# Mutations in an antibody Fv modelled against a Paraclostridium phosphoesterase

Target, a phosphoesterase from Paraclostridium (possibly one domain of it): MQKEGVNVKIGLISDTHSMIRKEVLNHFEGCDLIIHAGDVGSMEVIEELRKISDVKFIKGNCDKKAEFESIREDILIQFDSIKIYVVHDIKSIEKNLNKIGVDIVIYGHSHKSENYIKDNILYINPGSAGPKRFKLPTTIAILNITKDKDAEINLIEL

Starting Fv: VH: DVQLVESGGGLVQPGGSRKLSCSASGFQFNLYAFHWVRQAPEKGLEWVAYIKPSGGEKYYADTVKGRFTISRDDPKNTLFLQMTSLRSEDTAMYYCVRVNDLFRSSVNIFWGQGTTLTVSS VL: DIVMTQATSSVPVTPGESVSISCRSSKSLLSNEGVYALYWFLQRPGQSPQLLIYRASNRASGVPDRFSGSGSGTAFTLTISRLEAEDVGVYYCMQSLEFPITFGAGTKLELK

In silico complex, binder last:
């Protein structure tokens, strides 16, 4: 008898810089988890996201206020059989991610949305959901991990 | 729905060249690795080439090294096999095969329908 | 290169019976991650190959539970219980432990 897998929906958001759009909350309806990859701006962003789902978040280079002092700069999330590492700037990674068994890296900082595979690790930057910056679009992402362990990434322009 | 559609086969003379294509849809192409696998008439399966996601690492069977080049155009969702110096023993059905190496436990292996190459004078 | 051997090239079968197909490798297929890099495919007449079993013993999505894989090290078995007429075709084992990727020569199931 084959065991049935579980589809998982994860909302990915970064670089909000104290801004949270209502349409973000609408897009994240039904997520099992929301991950914020830093440069949050204010804890009100986290509190708004928590109305939708559990939120895992880190601080970014711009999160200097006292309310962020106890917040980590990186976290490791075990989700079913999948390990997700969250860090704001991938250039700051000092850990050997393959030795730890990391499957997915969620990051931000550049405000540029992207996803790619390097050394069997899936890297996802959801882009910036904060104030528009130069010619970069404002974005979030939805990560779906299917029961067959495929990843599907839907980039959403705000 | 996942689809892999091979094309570019047909009749070619020995010593000739041919470029096979595999057009993909229904999934995020850039997240997958691919093989080319061939099957000579009335014979078994023979691995030909492999390309990782992002196009970094490529591997070839000894029988095709130096003559065949695997490549991918991720924006166009297309995998290629450039073949040169073709020989009669290259006559086969050529399959595009999508694999997912992500999550260490991934097992999604999907085969296209194939395209036939015939190398004959 | 890892040699994959399917000693039996053809097996006449009758629907409803159980059939086992063997595959041996020239070296252990145990990976550094503790899984066996051994796969089974079915190629029905006129069709492309279809994945049946991954990593020696796991059924691929959509594959009926009458198909099962077993084995370890260098010896592996695909078992079909209550065989159906649609199960005829050629069965291939494949290793993906190291390049070059190699296949067994195939075992053809034919109705008697």
């Amino acid at each position: 008898m084959q065991k049935e897998g579980v589809n998982v929906k994860i909302g990915l958001i970064s670089d909000t810089h104290s801004m949270i759009r209502k349409e973000v909350l609408n897009h994240f309806e039904g997520c099992d988890l929301i991950i914020h990859a830093g440069d949050v701006g204010s804890m009100e962003v986290i509190e708004e996201l928590r109305k939708i789902s559990d939120v895992k978040f880190i601080k970014g280079n711009c999160d200097k206020k006292a309310e962020f002092e106890s917040i980590r700069e990186d976290i490791l999330i075990q989700f079913d059989s999948i390990k997700i590492y969250v860090v704001h700037d991938i250039k700051s990674i000092e850990k050997n991610l393959n030795k730890i068994g990391v499957d997915i890296v969620i990051y931000g900082h550049s405000h540029k949305s992207e996803n790619y595979i390097k050394d069997n690790i899936l890297y996802i930057n959801p882009g910036s959901a904060g104030p528009k910056r130069f010619k970069l679009p404002t974005t979030i992402a939805i990560l779906n991990i299917t029961k067959d362990k495929d990843a599907e990434i839907n980039l959403i322009e705000l | 729905d996942v689809q892999l559609v091979e094309s570019g086969g047909g009749l070619v003379q020995p010593g000739g060249s041919r470029k096979l294509s595999c057009s993909a849809s229904g999934f995020q192409f850039n997240l997958y690795a691919f093989h080319w696998v061939r099957q000579a008439p009335e014979k078994g399966l023979e691995w030909v080439a492999y390309i990782k996601p992002s196009g970094g690492e490529k591997y070839y069977a000894d029988t095709v090294k130096g003559r065949f080049t695997i490549s991918r155009d991720d924006p166009k969702n297309t995998l290629f096999l450039q073949m040169t110096s073709l020989r009669s023993e290259d006559t086969a059905m050529y399959y595009c095969v999508r694999v997912n190496d992500l999550f260490r436990s991934s097992v999604n292996i999907f085969w296209g329908q194939g395209t036939t190459l015939t190398v004959s004078s | 290169d890892i040699v994959m051997t399917q000693a039996t090239s053809s097996v006449p079968v009758t629907p409803g019976e159980s059939v086992s197909i063997s595959c041996r490798s020239s070296k252990s297929l145990l990976s550094n991650e503790g899984v066996y890099a051994l796969y089974w495919f079915l190629q029905r007449p006129g069709q492309s190959p279809q994945l049946l079993i991954y990593r020696a013993s796991n059924r691929a999505s959509g594959v009926p539970d009458r198909f099962s894989g077993s084995g370890s090290g260098t010896a592996f078995t695909l078992t079909i219980s209550r065989l159906e007429a649609e199960d005829v075709g050629v069965y291939y084992c494949m290793q993906s432990l190291e390049f070059p990727i190699t296949f067994g020569a195939g075992t053809k199931l034919e109705l008697k």

The site is mostly β-strand, with hydrophobic side chains (target I82, I104, I117, L122, I153) bordered by polar ones, including the loop aspartates D103 and D148 and the strand residue D150. The starting Fv meets it mainly through CDR-H1 and CDR-H3. Numbering is sequential along each chain, and antibody residues are marked VH or VL. All structures and binding effects described here are computed predictions, not measurements.

## Candidate 1: VH N30Y and R104K

Predicted binding is essentially unchanged. In CDR-H1, VH N30 hydrogen-bonds to target N115, including its backbone; tyrosine gives up the backbone bond but keeps a hydrogen bond and adds packing. In CDR-H3, lysine reproduces the contacts of VH R104 with target G101 and its salt bridge with D103, which may explain the tolerance. The starting Fv remains the best design so far.

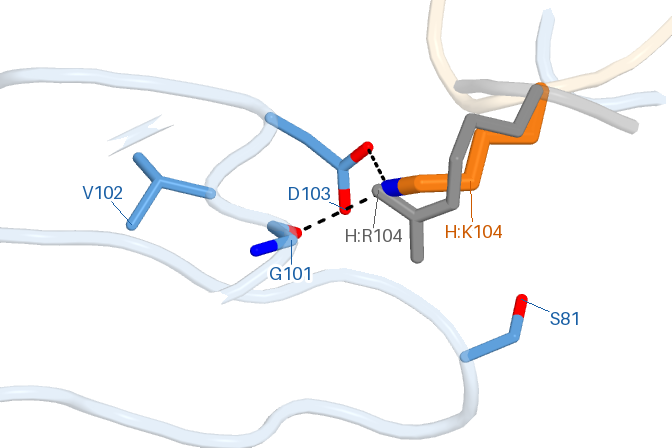
VH R104K near target G101, V102 and D103, with the old side chain gray, the new one orange and target residues blue. These views use one predicted model apiece and draw its polar contacts as dashes; the text goes by what most predictions agree on, which may be fewer bonds.

## Candidate 2: VH L31G and F103W, VL S61E

This combination is predicted to be severely damaging, and no reliable binding pose emerges. Glycine removes the side chain that VH L31 lays against target I117 and L122. Tryptophan enlarges VH F103, which rests among target I82, D103, I104, K149 and A151. VL S61 grazes target D148, where glutamate could be repelled. Any of these might contribute, and none is kept.

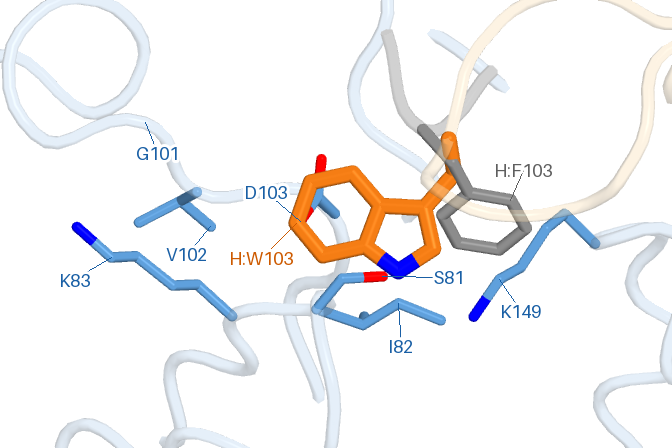
VH F103W near target I82, D103 and K149, with the variant laid onto the earlier design's pose.

## Candidate 3: VH F103L

Predicted binding is sharply reduced, leaving the placement of the Fv uncertain. Leucine is hydrophobic but lacks the broad, flat ring that spans target I82, I104 and A151. Since this is the only mutation, size and shape appear to matter here as well as hydrophobicity. Phenylalanine stays.

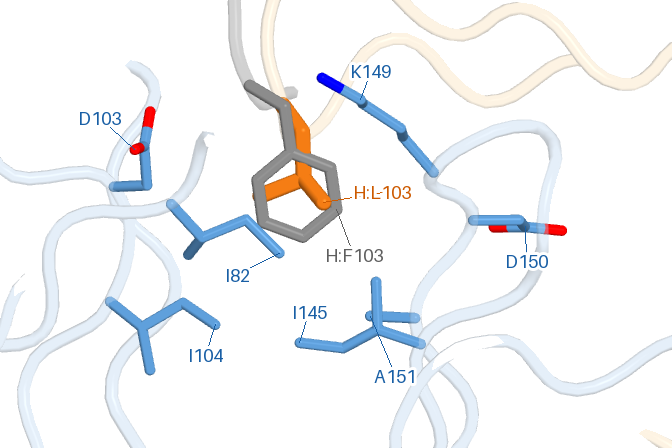
VH F103L among target I82, I104, K149 and A151.

## Candidate 4: VH N30L and R98G

The pair is predicted to be highly damaging and gives no dependable complex. Leucine cannot form the side-chain hydrogen bonding that VH N30 offers target N115. VH R98 only brushes target D150, but glycine removes a positive charge near that aspartate and may loosen the base of CDR-H3. The effects cannot be separated, and both mutations are dropped.

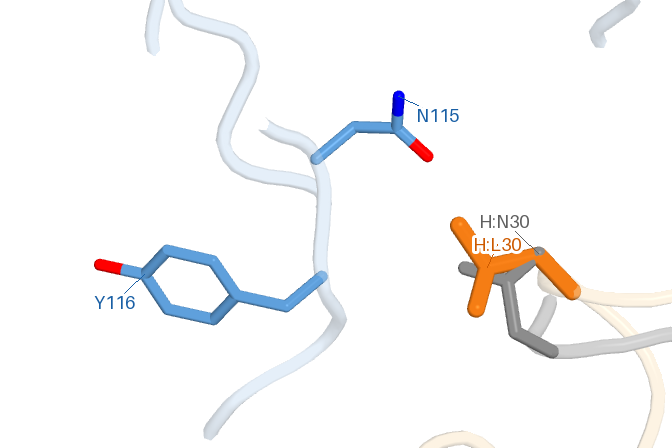
VH N30L beside target N115 and Y116.

## Candidate 5: VH N108R, VL S31D and A37L

Predicted binding falls steeply, with no well-defined pose. VH N108 hydrogen-bonds to the target D148 backbone and to D150. Arginine suits their charge but may be too long for that arrangement. The two CDR-L1 positions have no steady target contact, although they could act indirectly. The set is discarded.

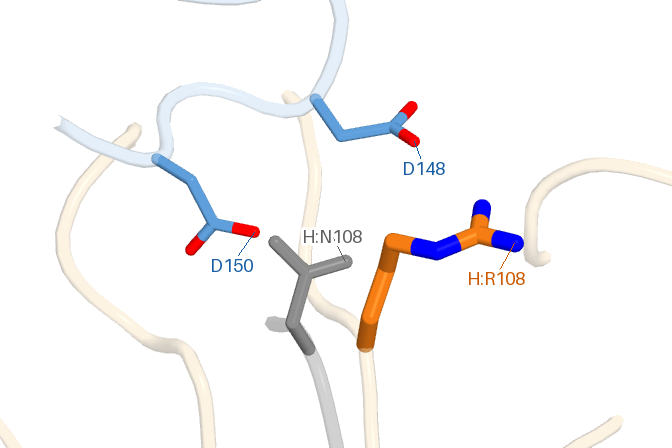
VH N108R near target D148 and D150, with the variant laid onto the earlier design's pose.

## Candidate 6: VH R98Y

This mutation alone is predicted to be very damaging, and the Fv no longer docks convincingly. The marginal contact of VH R98 with target D150 hardly explains so large an effect. A role for its charge, or in supporting CDR-H3, would fit both the tyrosine and glycine variants. Arginine is retained.

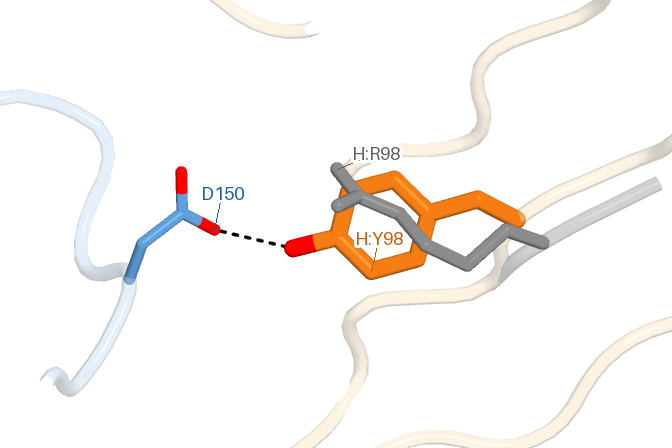
VH R98Y beside target D150.

## Candidate 7: VH A33P and S54Q

Predicted binding is improved. In CDR-H2, VH S54 scarcely reaches target Y116 and I117, whereas the longer glutamine packs against Y116 and hydrogen-bonds to the I117 backbone. VH position 33 has no steady target contact with either residue, though proline could stiffen CDR-H1.

Nearby hydrogen bonds rearrange: VH Q28 replaces VH N30 as the partner of target N115, and VH Y32 moves from target D150 to the A151 backbone. The VH R104 backbone also gains a bond to target D103. Neither mutation can be credited alone, and both enter the new best design so far.

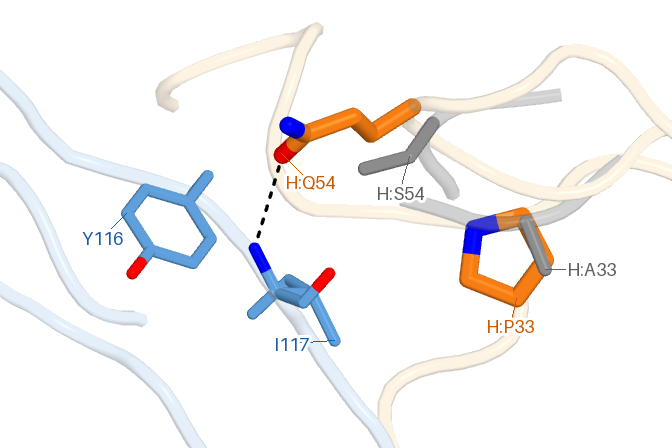
VH S54Q and A33P, shown with target Y116 and I117.

## Candidate 8: VH N100H

A large reduction in binding is predicted, and the pose becomes unreliable. In CDR-H3, VH N100 hydrogen-bonds to the target K149 backbone and to D150. Histidine can also form hydrogen bonds, but its bulkier ring probably cannot match the geometry of the small amide. Asparagine stays.

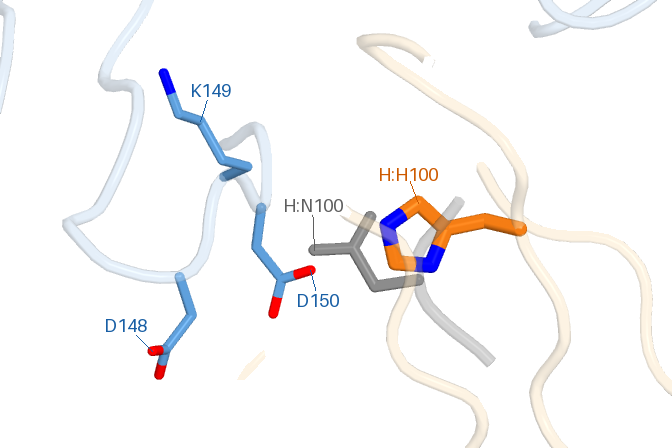
VH N100H near target D148, K149 and D150.

## Candidate 9: VH Q54N, N100Y and F103V

Together these are predicted to be strongly damaging, with no credible pose. Asparagine shortens the reach of VH position 54 toward target Y116 and I117, tyrosine puts a large ring beside target D150, and valine probably underfills the patch around target I82, I104 and I145. The result agrees with the single mutations at VH 100 and 103 but isolates no cause. None is carried forward.

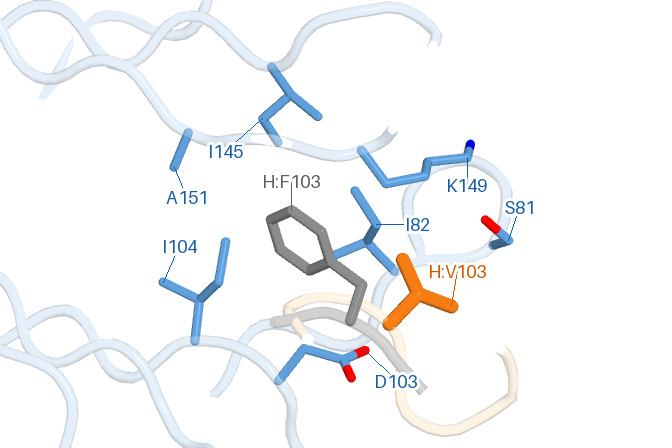
VH F103V among target I82, I104, I145 and K149.

## Candidate 10: VH R104P

Predicted binding is greatly reduced. At this stage VH R104 hydrogen-bonds to target N98 and the G101 backbone, and uses its own backbone to bond to target D103. Proline has neither a long polar side chain nor a backbone NH, and makes only glancing contact with D103. New packing of VH S106 on target K149 evidently does not compensate. The lysine variant suggests that a long, basic hydrogen-bond donor is what suits this position. Arginine is kept.

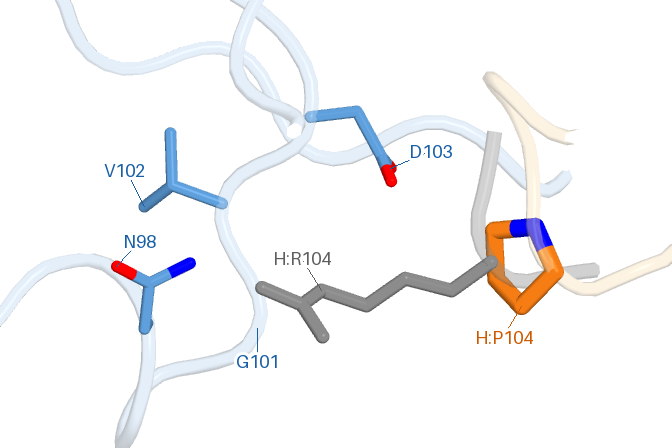
VH R104P near target N98, G101, V102 and D103.

## Candidate 11: VH N30H

Histidine is predicted to be advantageous. VH N30 now lies at the very edge of contact with target N115, and histidine restores a hydrogen bond there. VH Q28 gives up its own bond to N115 and packs against target E152, while VH L31 gains packing on target I153. The benefit may therefore reflect better seating of CDR-H1 as a whole. This becomes the best design so far.

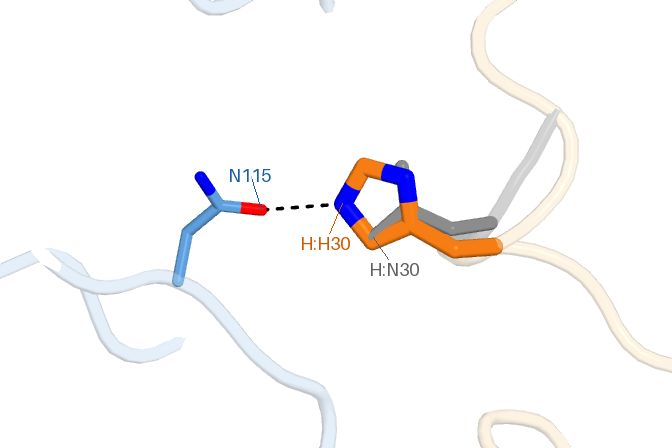
VH N30H beside target N115.

## Candidate 12: VH H30Q, N100R and F103K

The set is predicted to be severely damaging, and no trustworthy complex is obtained. Glutamine might still bond to target N115, but arginine is much longer than the asparagine that fits against target K149 and D150. Lysine brings a charge to the largely hydrophobic patch at target I82, I104 and I145. Their separate shares are unknown, and all are rejected.

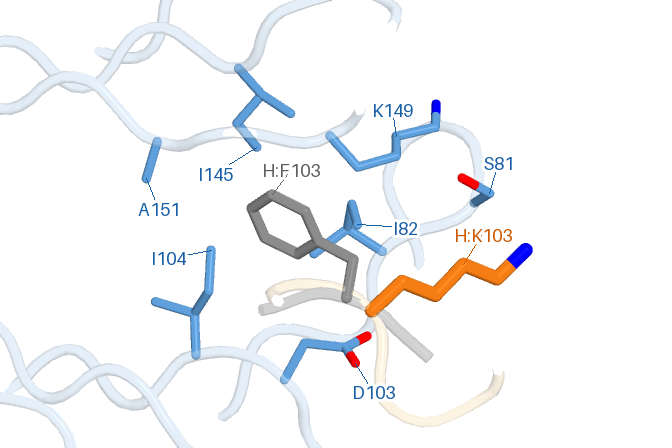
VH F103K among target I82, D103, I104 and I145.

## Candidate 13: VH L102R, F103W and S105T

Predicted binding is reduced, although the Fv keeps a pose. Arginine packs on target I117 as leucine did, but places a charge against a hydrophobic residue. Tryptophan preserves the phenylalanine contacts and adds a hydrogen bond to the target K149 backbone, so it can be accommodated in this setting. Threonine keeps the bond to target S81 and adds packing.

Elsewhere, VH Y32 regains its bond to target D150, but VH R104 loses bonds to target N98 and D103, and VH L31 leaves target A151. These losses may outweigh the local gains. The mutations are not kept.

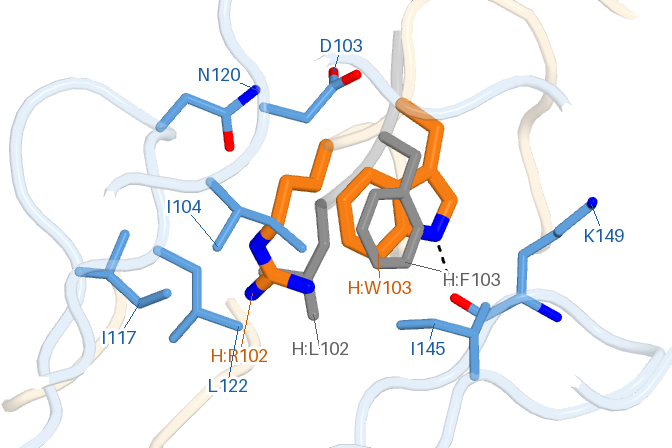
VH F103W and L102R near target D103, I104, I117 and K149.

## Candidate 14: VH I109M, VL Y36N and I101V

Predicted binding is improved. These positions, in CDR-H3, CDR-L1 and CDR-L3 respectively, make no steady target contact before or after mutation. VH N100 gains a hydrogen bond to the target D148 backbone, and VH L102 loses its packing on target I117. An indirect adjustment of CDR-H3 is plausible, but the contacts do not establish the cause. All three are carried forward.

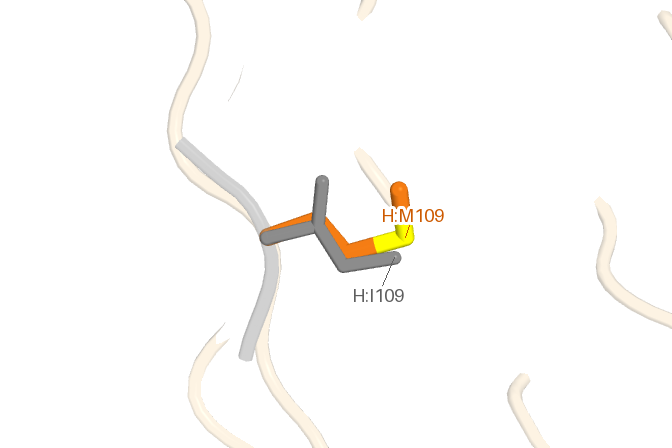
VH I109M, with no target residue close enough to be drawn.

## Final design

Candidate 14 is the best overall, with a confidently modelled interface and predicted binding far better than at the start. It carries VH N30H, A33P, S54Q and I109M, together with VL Y36N and I101V.

Final Fv: VH: DVQLVESGGGLVQPGGSRKLSCSASGFQFHLYPFHWVRQAPEKGLEWVAYIKPQGGEKYYADTVKGRFTISRDDPKNTLFLQMTSLRSEDTAMYYCVRVNDLFRSSVNMFWGQGTTLTVSS VL: DIVMTQATSSVPVTPGESVSISCRSSKSLLSNEGVNALYWFLQRPGQSPQLLIYRASNRASGVPDRFSGSGSGTAFTLTISRLEAEDVGVYYCMQSLEFPVTFGAGTKLELK

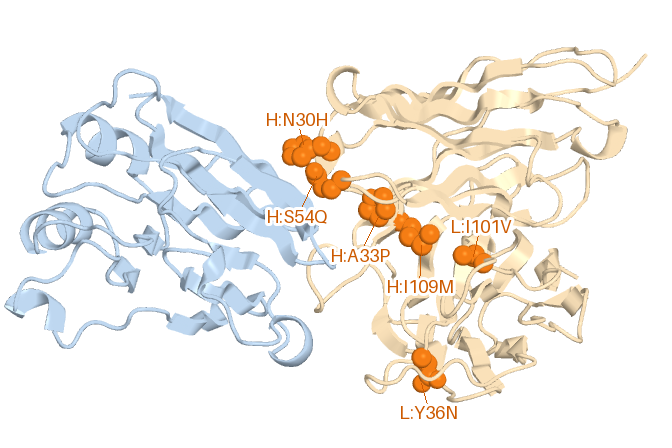
The whole final complex, with the target pale blue, the Fv pale orange and side chains that differ from the start as orange spheres.

## What the predictions favor at this site

The predictions favor a CDR-H3 with phenylalanine at VH 103 against target I82, I104 and I145. Beside it, they favor a compact amide at VH 100 for target D148 to D150, and a long basic residue at VH 104 for the region from target N98 to D103. Arginine is preferred at VH 98, and in the final model it forms a salt bridge with target D150.

Along the strand bearing target N115 to I117, histidine at VH 30 supplies a hydrogen bond and VH L31 supplies hydrophobic packing. Glutamine at VH 54 reaches target Y116, though its benefit is seen only together with proline at VH 33.

The clearest mutations to avoid are leucine at VH 103, histidine at VH 100, proline at VH 104 and tyrosine at VH 98. Other small or charged residues at VH 103, and other bulky ones at VH 100, also look unfavorable, but that evidence comes only from combinations.